# Reshaping a minibinder against glycine cleavage system H protein

The surface this binder covers is a patch of strands and loops on the glycine cleavage system H protein from Ochrophyta, where valines and a phenylalanine lie among acidic side chains.

Target sequence: MATVSFLARAATRRTFDKVVRSNQFASIGAARFASYFTPAHEYVKVEGNIGTCGITDFAQAALGDIVFVDLPEVGDSFDKGDSFGSVESVKAASDVYAPISGTVVEINDKLSDDPGLVNTQAEGEAWFIKIEMAESGDVDDLLGPDAYKEHCEKEAH

Starting minibinder, 84 residues: MSLEELKEAMREFKTSELKKAEDREQMKKVINEMFDEMEKDVKEEEERREMKKLRKELLREAFKPFYKRLKLRRKLRKKRRRRR

Here is the predicted structure of the unmutated complex.
């Protein structure tokens, strides 16, 4: 939490403007999935009982060039708030925390050979894990897109 | 600095300075300091992009053994907890 939040503060206005635009469009669409966020800049896109988790564009910009992504294995289970992996950049490293409880059903194998995909496709192709949700109510206290946008604005100060 | 000079500097760095690093944080620091110093003399954007790419490659190579051991430890812990 603190490490990712601290780096997000260092990554100021350019990252903020990009995140704000992206979140606004996602918030408007009645998409097939719902997007939720943590204050530590993780996301989960929920479709049915499967949550696709990763880090936001705000987080990747704050971390800088990503050189390694350490992910769990299929079958691993986590409680909401547990560290499920980590990200190593040129300048920093950060734990990544599970936005929801559940069991990992898929990991993104692309990130082993191409961790820089996180820098260009954080909220698209560079998802980290897919979790089968243990508790559907886990998203109730997560930030929606608009609340996350406001969170990022406050951290820019 | 030419690309060939950079590649030679990287080879010498790997065999001397990188071997002296005692842990992951020191290894990262030493690599970053080398590239920060070398980038002071770079004027062209194409060379700057190439140096950025090389810095990432060296960091990946340096950290690969660490993450390989970490994954192995996780697998061994799972076997222990699972019980036969």
């Amino acid at each position: 939490m603190a490490t990712v939040s601290f780096l997000a503060r260092a990554a100021t206005r350019r990252t903020f403007d990009k995140v704000v635009r992206s979140n606004q469009f996602a918030s408007i669409g009645a998409a097939r999935f719902a997007s939720y966020f943590t204050p530590a800049h993780e996301y989960v896109k929920v479709e049915g009982n499967i949550g696709t988790c990763g880090i936001t564009d705000f987080a990747q910009a704050a971390l800088g060039d990503i050189v390694f992504v350490d992910l769990p294995e299929v079958g691993d289970s986590f409680d909401k708030g547990d560290s499920f992996g980590s990200v190593e950049s040129v300048k920093a490293a950060s734990d990544v925390y599970a936005p929801i409880s559940g069991t990992v059903v898929e990991i993104n194998d692309k990130l082993s050979d191409d961790p820089g995909l996180v820098n260009t496709q954080a909220e698209g192709e560079a998802w980290f894990i897919k979790i089968e949700m243990a508790e559907s109510g886990d998203v109730d206290d997560l930030l929606g897109p608009d609340a996350y946008k406001e969170h990022c604005e406050k951290e820019a100060h | 600095m030419s690309l060939e000079e950079l590649k030679e500097a990287m080879r010498e760095f790997k065999t001397s300075e990188l071997k002296k690093a005692e842990d992951r944080e020191q290894m990262k620091k030493v690599i970053n300091e080398m590239f920060d110093e070398m980038e002071k003399d770079v004027k062209e954007e194409e060379e700057r992009r190439e140096m950025k790419k090389l810095r990432k490659e060296l960091l990946r190579e340096a950290f690969k053994p660490f993450y390989k051991r970490l994954k192995l430890r996780r697998k061994l812990r799972k076997k222990r907890r699972r019980r036969r």

The binder's second helix meets the target from E88 to A92. Its third helix crosses target V67, F68 and V90 and continues toward D70, E73 and D76. All structures and binding changes here are computed predictions, with nothing measured at the bench. Each round modifies the best design so far, the incumbent, and is judged against it.

## 1. R to K at position 24

Binder R24, in helix 2, lies against target E88 and forms a salt bridge with it. Substituting lysine leaves the predicted hold on the target tighter, and this design becomes the incumbent.

K24 keeps the same contacts. Elsewhere, binder Y67 gains a hydrogen bond to target S86, while binder K52 loses its salt bridge to target D65. The shorter cation may let the helices settle differently.

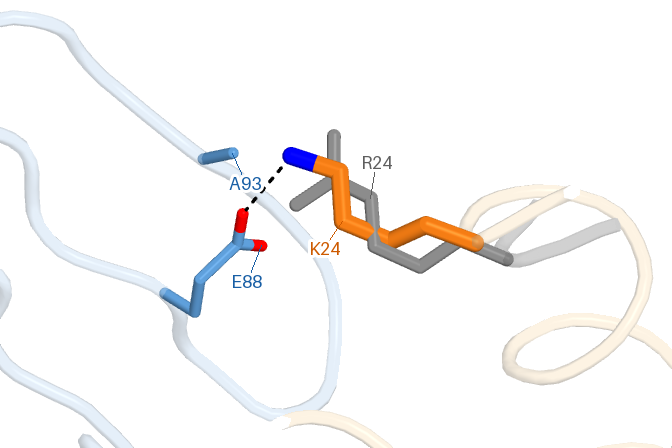
R to K at position 24, with the old side chain gray, the new one orange, and target E88 and A93 blue. Throughout, dashed lines are the polar contacts of just the one model drawn; only those that persist from model to model count as bonds in the text.

## 2. F to Y at position 63

Binder F63, in helix 3, rests on target V67, F68 and E88. Basically, adding a hydroxyl to the ring pushes predicted binding downward, so phenylalanine stays.

Y63 touches the same residues, so the contacts do not explain the loss. Perhaps the hydroxyl sheds water without finding a partner.

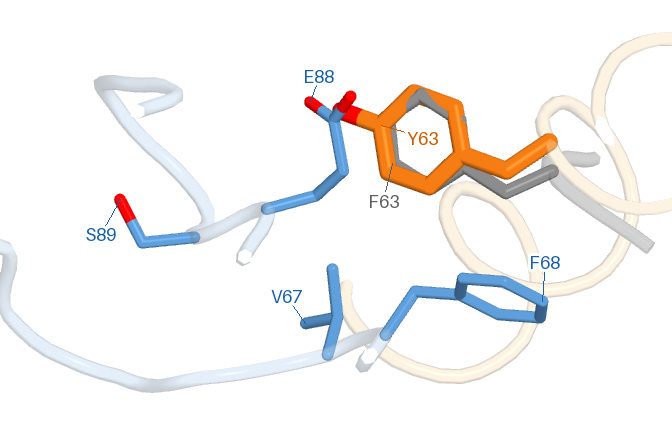
F to Y at position 63, beside target V67, F68, E88 and S89.

## 3. K to W at position 56 and R to E at position 60

In helix 3, binder K56 leans on target D65 and V67, while binder R60 touches target V67 and P115 and hydrogen-bonds to the S112 backbone. The sequence containing both substitutions is predicted to bind far more loosely and is dropped.

The variant cannot be placed reliably. A bulky indole or an acid facing an acidic target could be responsible, but their effects are not separated.

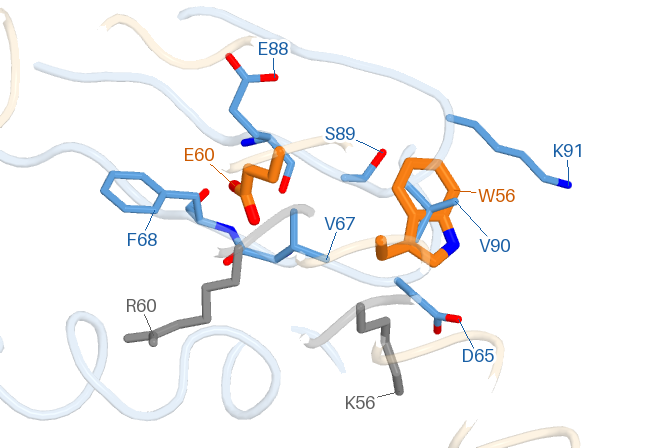
K to W at position 56 and R to E at position 60, laid onto the earlier design's pose near target D65, V67 and F68.

## 4. Y to H at position 67

Binder Y67, in helix 3, covers target F68, D70 and E88 and hydrogen-bonds to S86 and E88. Histidine leaves the modelled hold looser than the incumbent's, and tyrosine is retained.

The new pose is uncertain. A smaller ring probably cannot provide both tyrosine's packing and the reach of its hydroxyl.

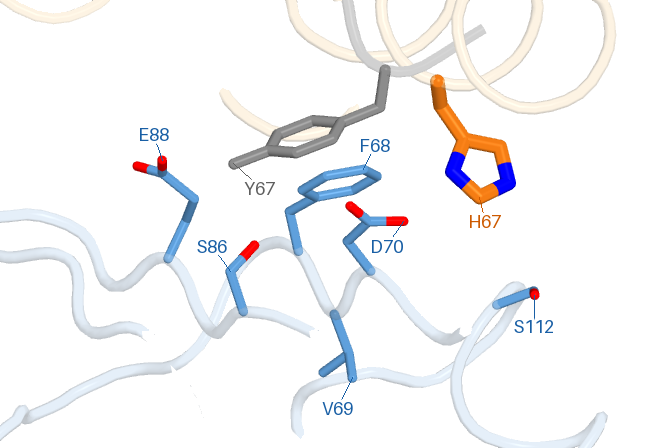
Y to H at position 67, among target F68, D70, S86 and E88.

## 5. K to R at position 24 and F to Y at position 63

Binder K24 pairs with target E88, and binder F63 sits on target V67, F68 and E88. Together, the substitutions push computed binding downward, and neither is kept.

R24 preserves the salt bridge, while Y63 touches target V67 and E88 but no longer F68. The result agrees with rounds 1 and 2, which favor lysine and phenylalanine individually.

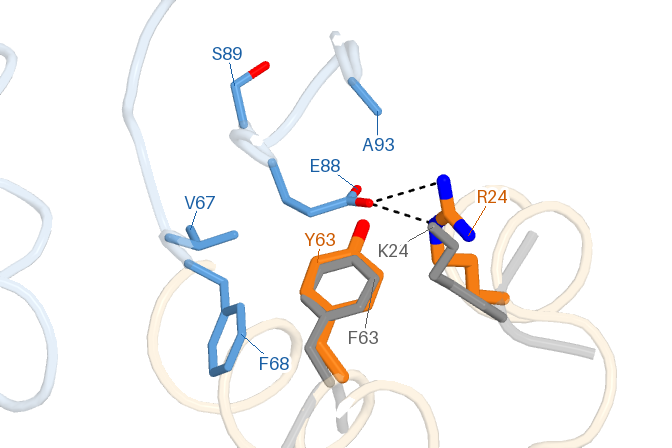
K to R at position 24 and F to Y at position 63, with target V67, F68 and E88.

## 6. R to Y at position 74

Binder R74, far along helix 3, forms a salt bridge with target D70. The sequence containing tyrosine is expected to bind much more loosely, so the incumbent stands.

No dependable pose emerges. A neutral ring cannot replace an ion pair, which suggests that positive charge matters here.

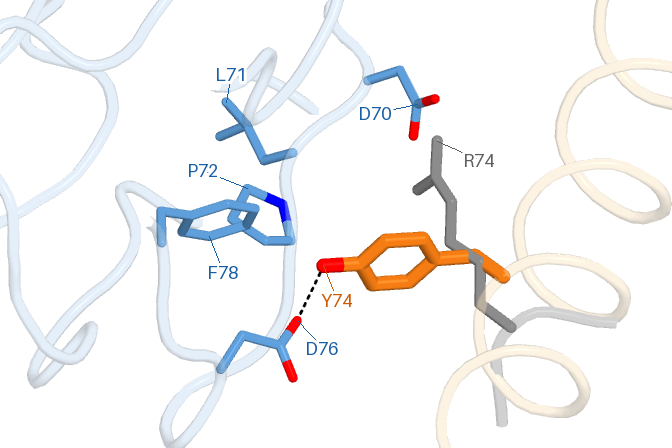
R to Y at position 74, near target D70, L71 and D76.

## 7. K to N at position 71 and R to E at position 74

Binder K71 and R74, a helical turn apart, both pair with target D70. These substitutions leave the predicted hold far looser and are discarded.

The binder's placement is unresolved. Removing one positive charge and reversing the other plausibly turns attraction to target D70 into repulsion, though each one's share is unknown.

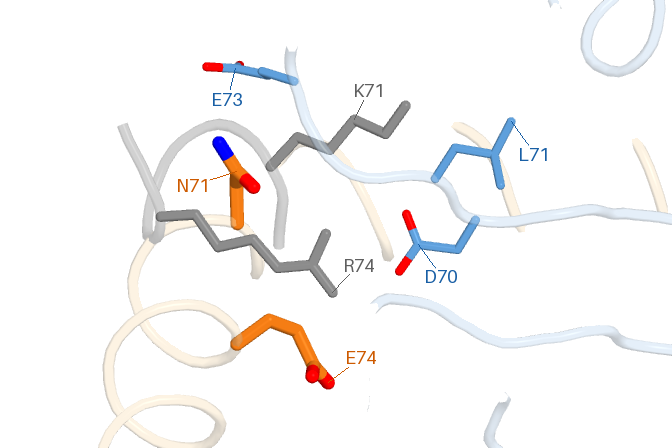
K to N at position 71 and R to E at position 74, with target D70, L71 and E73.

## 8. Y to K at position 67 and R to A at position 74

Binder Y67 contacts target F68, D70, S86 and E88, and binder R74 bridges to that same aspartate. Replacing both pushes predicted binding sharply downward, and the incumbent remains.

There is no trustworthy pose to inspect. Net charge is preserved, so the loss suggests that the placement of charge, the ring, or both matter.

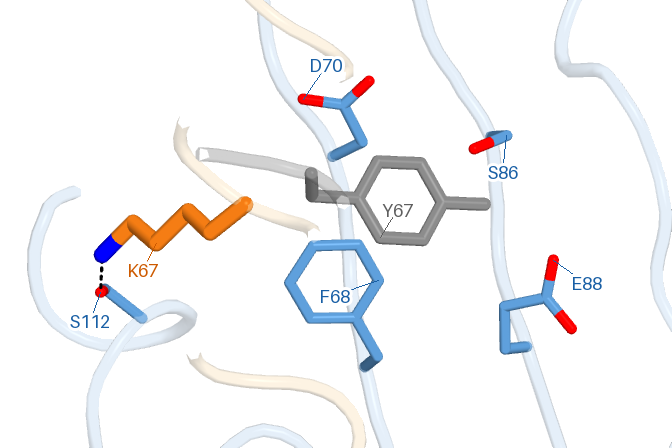
Y to K at position 67, near target F68, D70, S86 and E88.

## 9. K to R at position 28

Binder K28, in helix 2, forms a salt bridge with target E88, hydrogen-bonds to the backbone of S89 and A92, and touches V90 and K91. The sequence containing arginine is predicted to bind far more tightly and becomes the incumbent.

R28 keeps those polar contacts and now lies against target K91 and A92, while binder K75 loses contact with target E73. The broad guanidinium may span the carboxylate and backbone carbonyls with better geometry than a lysine amine can.

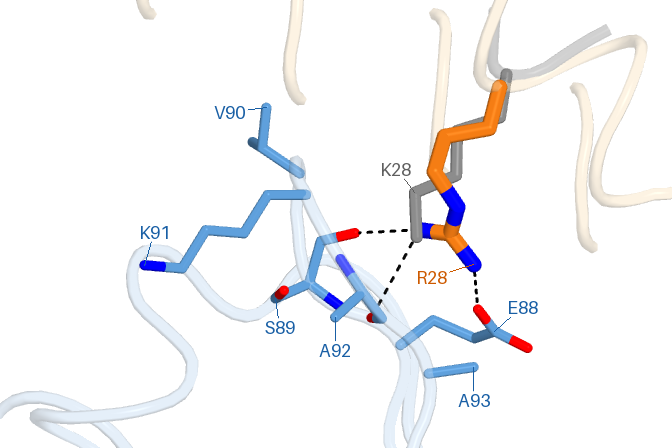
K to R at position 28, against target E88 through A93.

## 10. L to F at position 59

Binder L59, in helix 3, nestles against target V67 and V90. Phenylalanine leaves the modelled hold much looser, so leucine stays.

F59 reaches both valines, but binder F63 loses its contact with target V67 and F68. The larger side chain seems to displace its neighbor from the hydrophobic patch.

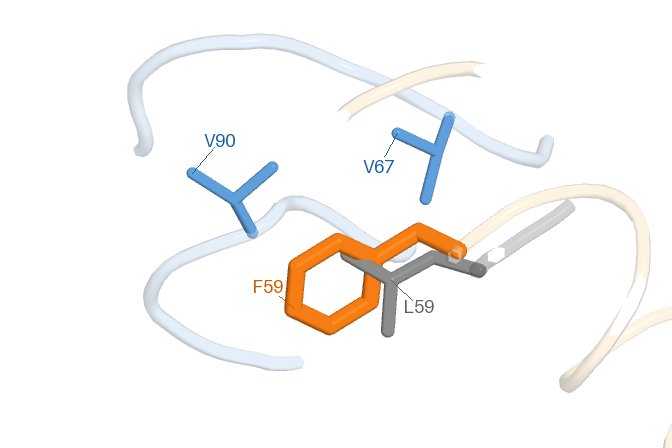
L to F at position 59, beside target V67 and V90.

## 11. K to M at position 52

In the current incumbent, binder K52 in helix 3 again forms a salt bridge with target D65. Basically, methionine moves predicted binding nowhere, and it is not adopted.

M52 only grazes target D65. The salt bridge, which comes and goes between designs, probably contributes little.

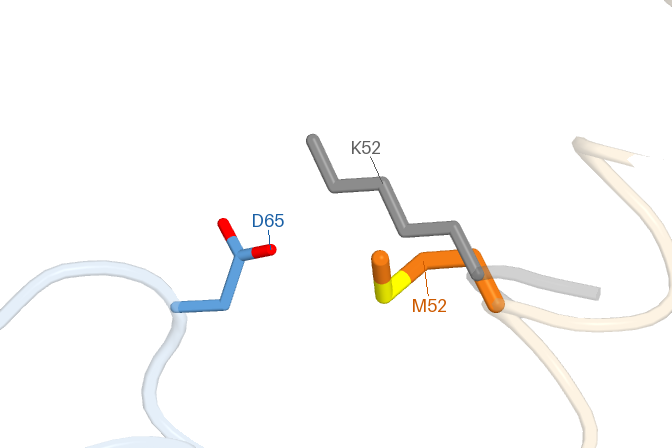
K to M at position 52, near target D65.

## 12. K to H at position 24 and R to Y at position 28

Binder K24 and R28 both pair with target E88, and the arginine also engages the target backbone at S89 and A92. The sequence containing both substitutions is predicted to bind far more loosely and is set aside.

Its pose is uncertain. Two largely neutral rings would leave target E88 without these countercharges, a likely cost that cannot be assigned to either alone.

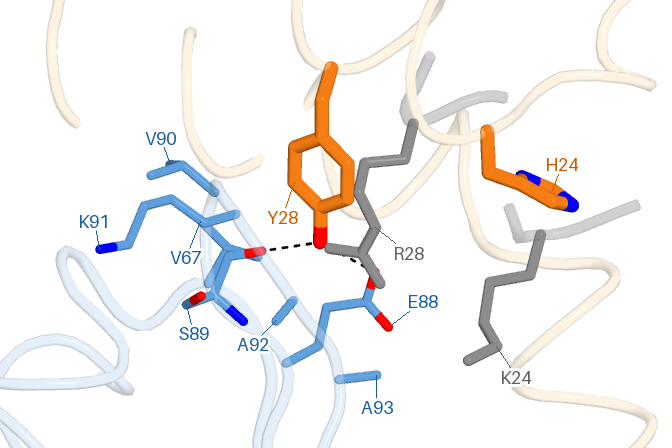
K to H at position 24 and R to Y at position 28, around target E88 through A93.

## 13. Y to R at position 67 and K to I at position 71

Binder Y67 lies over target F68, D70, S86 and E88, hydrogen-bonding to the last. Binder K71 pairs with target D70 and bonds to the L71 backbone. The substitutions leave the computed hold far looser, and the incumbent stands.

The new contacts cannot be read reliably. Isoleucine cannot make lysine's polar interactions, and losing the ring may compound that.

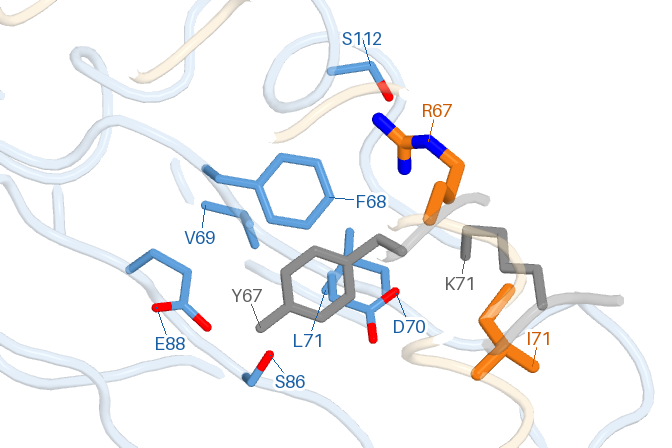
Y to R at position 67 and K to I at position 71, with target F68, D70, L71 and E88.

## 14. R to S at position 60 and P to G at position 65

Binder R60 touches target V67 and P115, while binder P65, also in helix 3, has no persistent target contact. The pair pushes predicted binding upward, and both enter the incumbent.

S60 sits against target V67 and hydrogen-bonds to its backbone. Binder G65 stays off the interface, and binder K78 loses its salt bridge to target D76. Serine may fit more closely, or removing proline may relax the helix; this round cannot distinguish them.

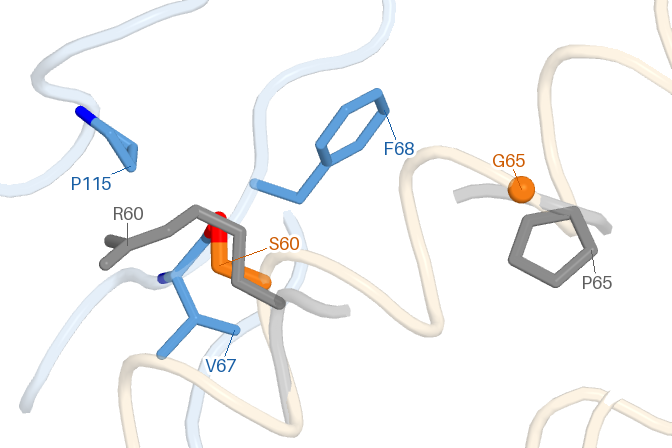
R to S at position 60 and P to G at position 65, with target V67, F68 and P115.

## 15. K to E at position 43

Binder K43 sits in a loop, without lasting target contact. The sequence containing glutamate is predicted to bind about as tightly, and lysine is kept.

E43 finds no partner either, so it is probably too distant for repulsion to matter.

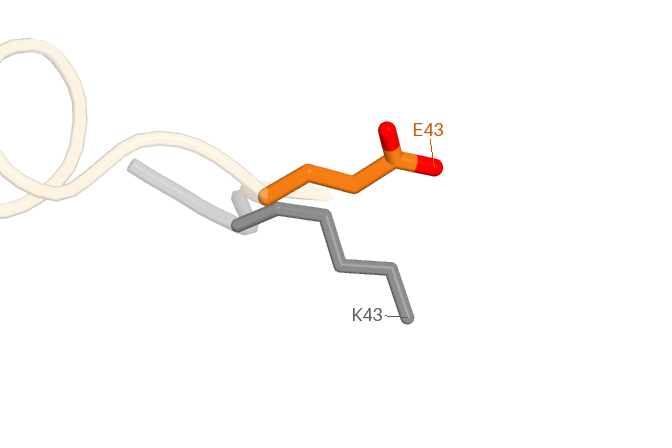
K to E at position 43, with no target residue close enough to draw.

## 16. M to L at position 10

Binder M10, in helix 1, does not consistently touch the target. Leucine leaves the predicted hold about as it was, and the incumbent is unchanged.

L10 also lies off the interface, where a similar hydrophobic side chain is apparently tolerated.

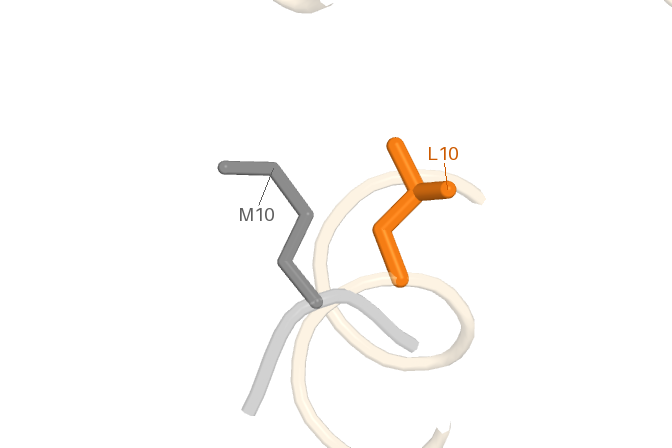
M to L at position 10, with no target residue in drawing range.

## 17. Y to K at position 67

Binder Y67 rests on target F68, D70 and E88 and hydrogen-bonds to that glutamate. Lysine, this time alone, pushes predicted binding downward, so tyrosine stays.

K67 touches target F68, pairs with D70 and bonds to the L71 backbone, but gives up E88. Binder K71 loses its own links to target D70 and L71, while binder K64 gains a hydrogen bond to the target S112 backbone. The new lysine appears to take over its neighbor's job while leaving tyrosine's partly undone.

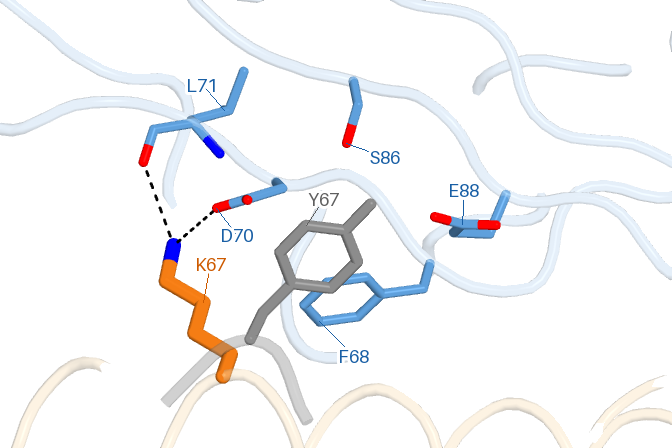
Y to K at position 67, among target F68, D70, L71, S86 and E88.

## What this target asks of a binder

The best design comes from round 14 and is predicted to bind far better than the start, with a confidently modelled interface. It carries R to K at position 24, K to R at position 28, R to S at position 60 and P to G at position 65.

Final sequence: MSLEELKEAMREFKTSELKKAEDKEQMRKVINEMFDEMEKDVKEEEERREMKKLRKELLSEAFKGFYKRLKLRRKLRKKRRRRR

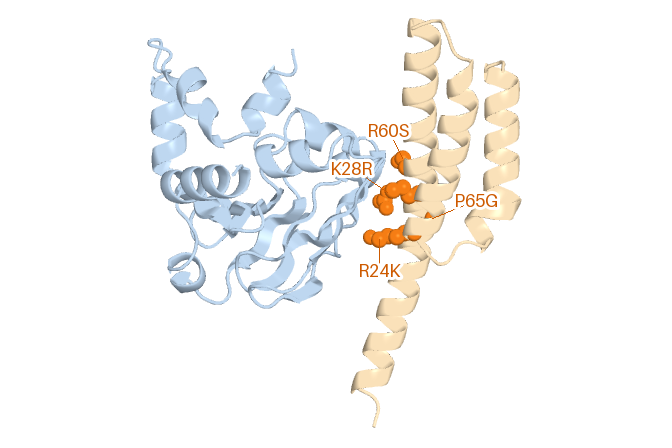
The whole final complex, with the target pale blue, the binder pale orange, and side chains that differ from the start as orange spheres.

The predictions favor a fitted hydrophobic center flanked by positive charge. On helix 2, they prefer binder K24 and especially R28 around target E88. In the center, they favor binder L59 on target V67 and V90, binder F63 on target V67 and F68, and binder Y67 reaching from target F68 to E88. Binder S60 and G65 are supported only as a pair. Near target D70, they favor keeping binder K71 and R74, although the lysine is never changed alone and the arginine is not among the final contacts.

The predictions argue against extra bulk at binder position 59, a hydroxyl on the ring at 63, replacing the tyrosine at 67, and stripping cations from around target D70 or E88. The substitutions tried at binder positions 10, 43 and 52 make little predicted difference.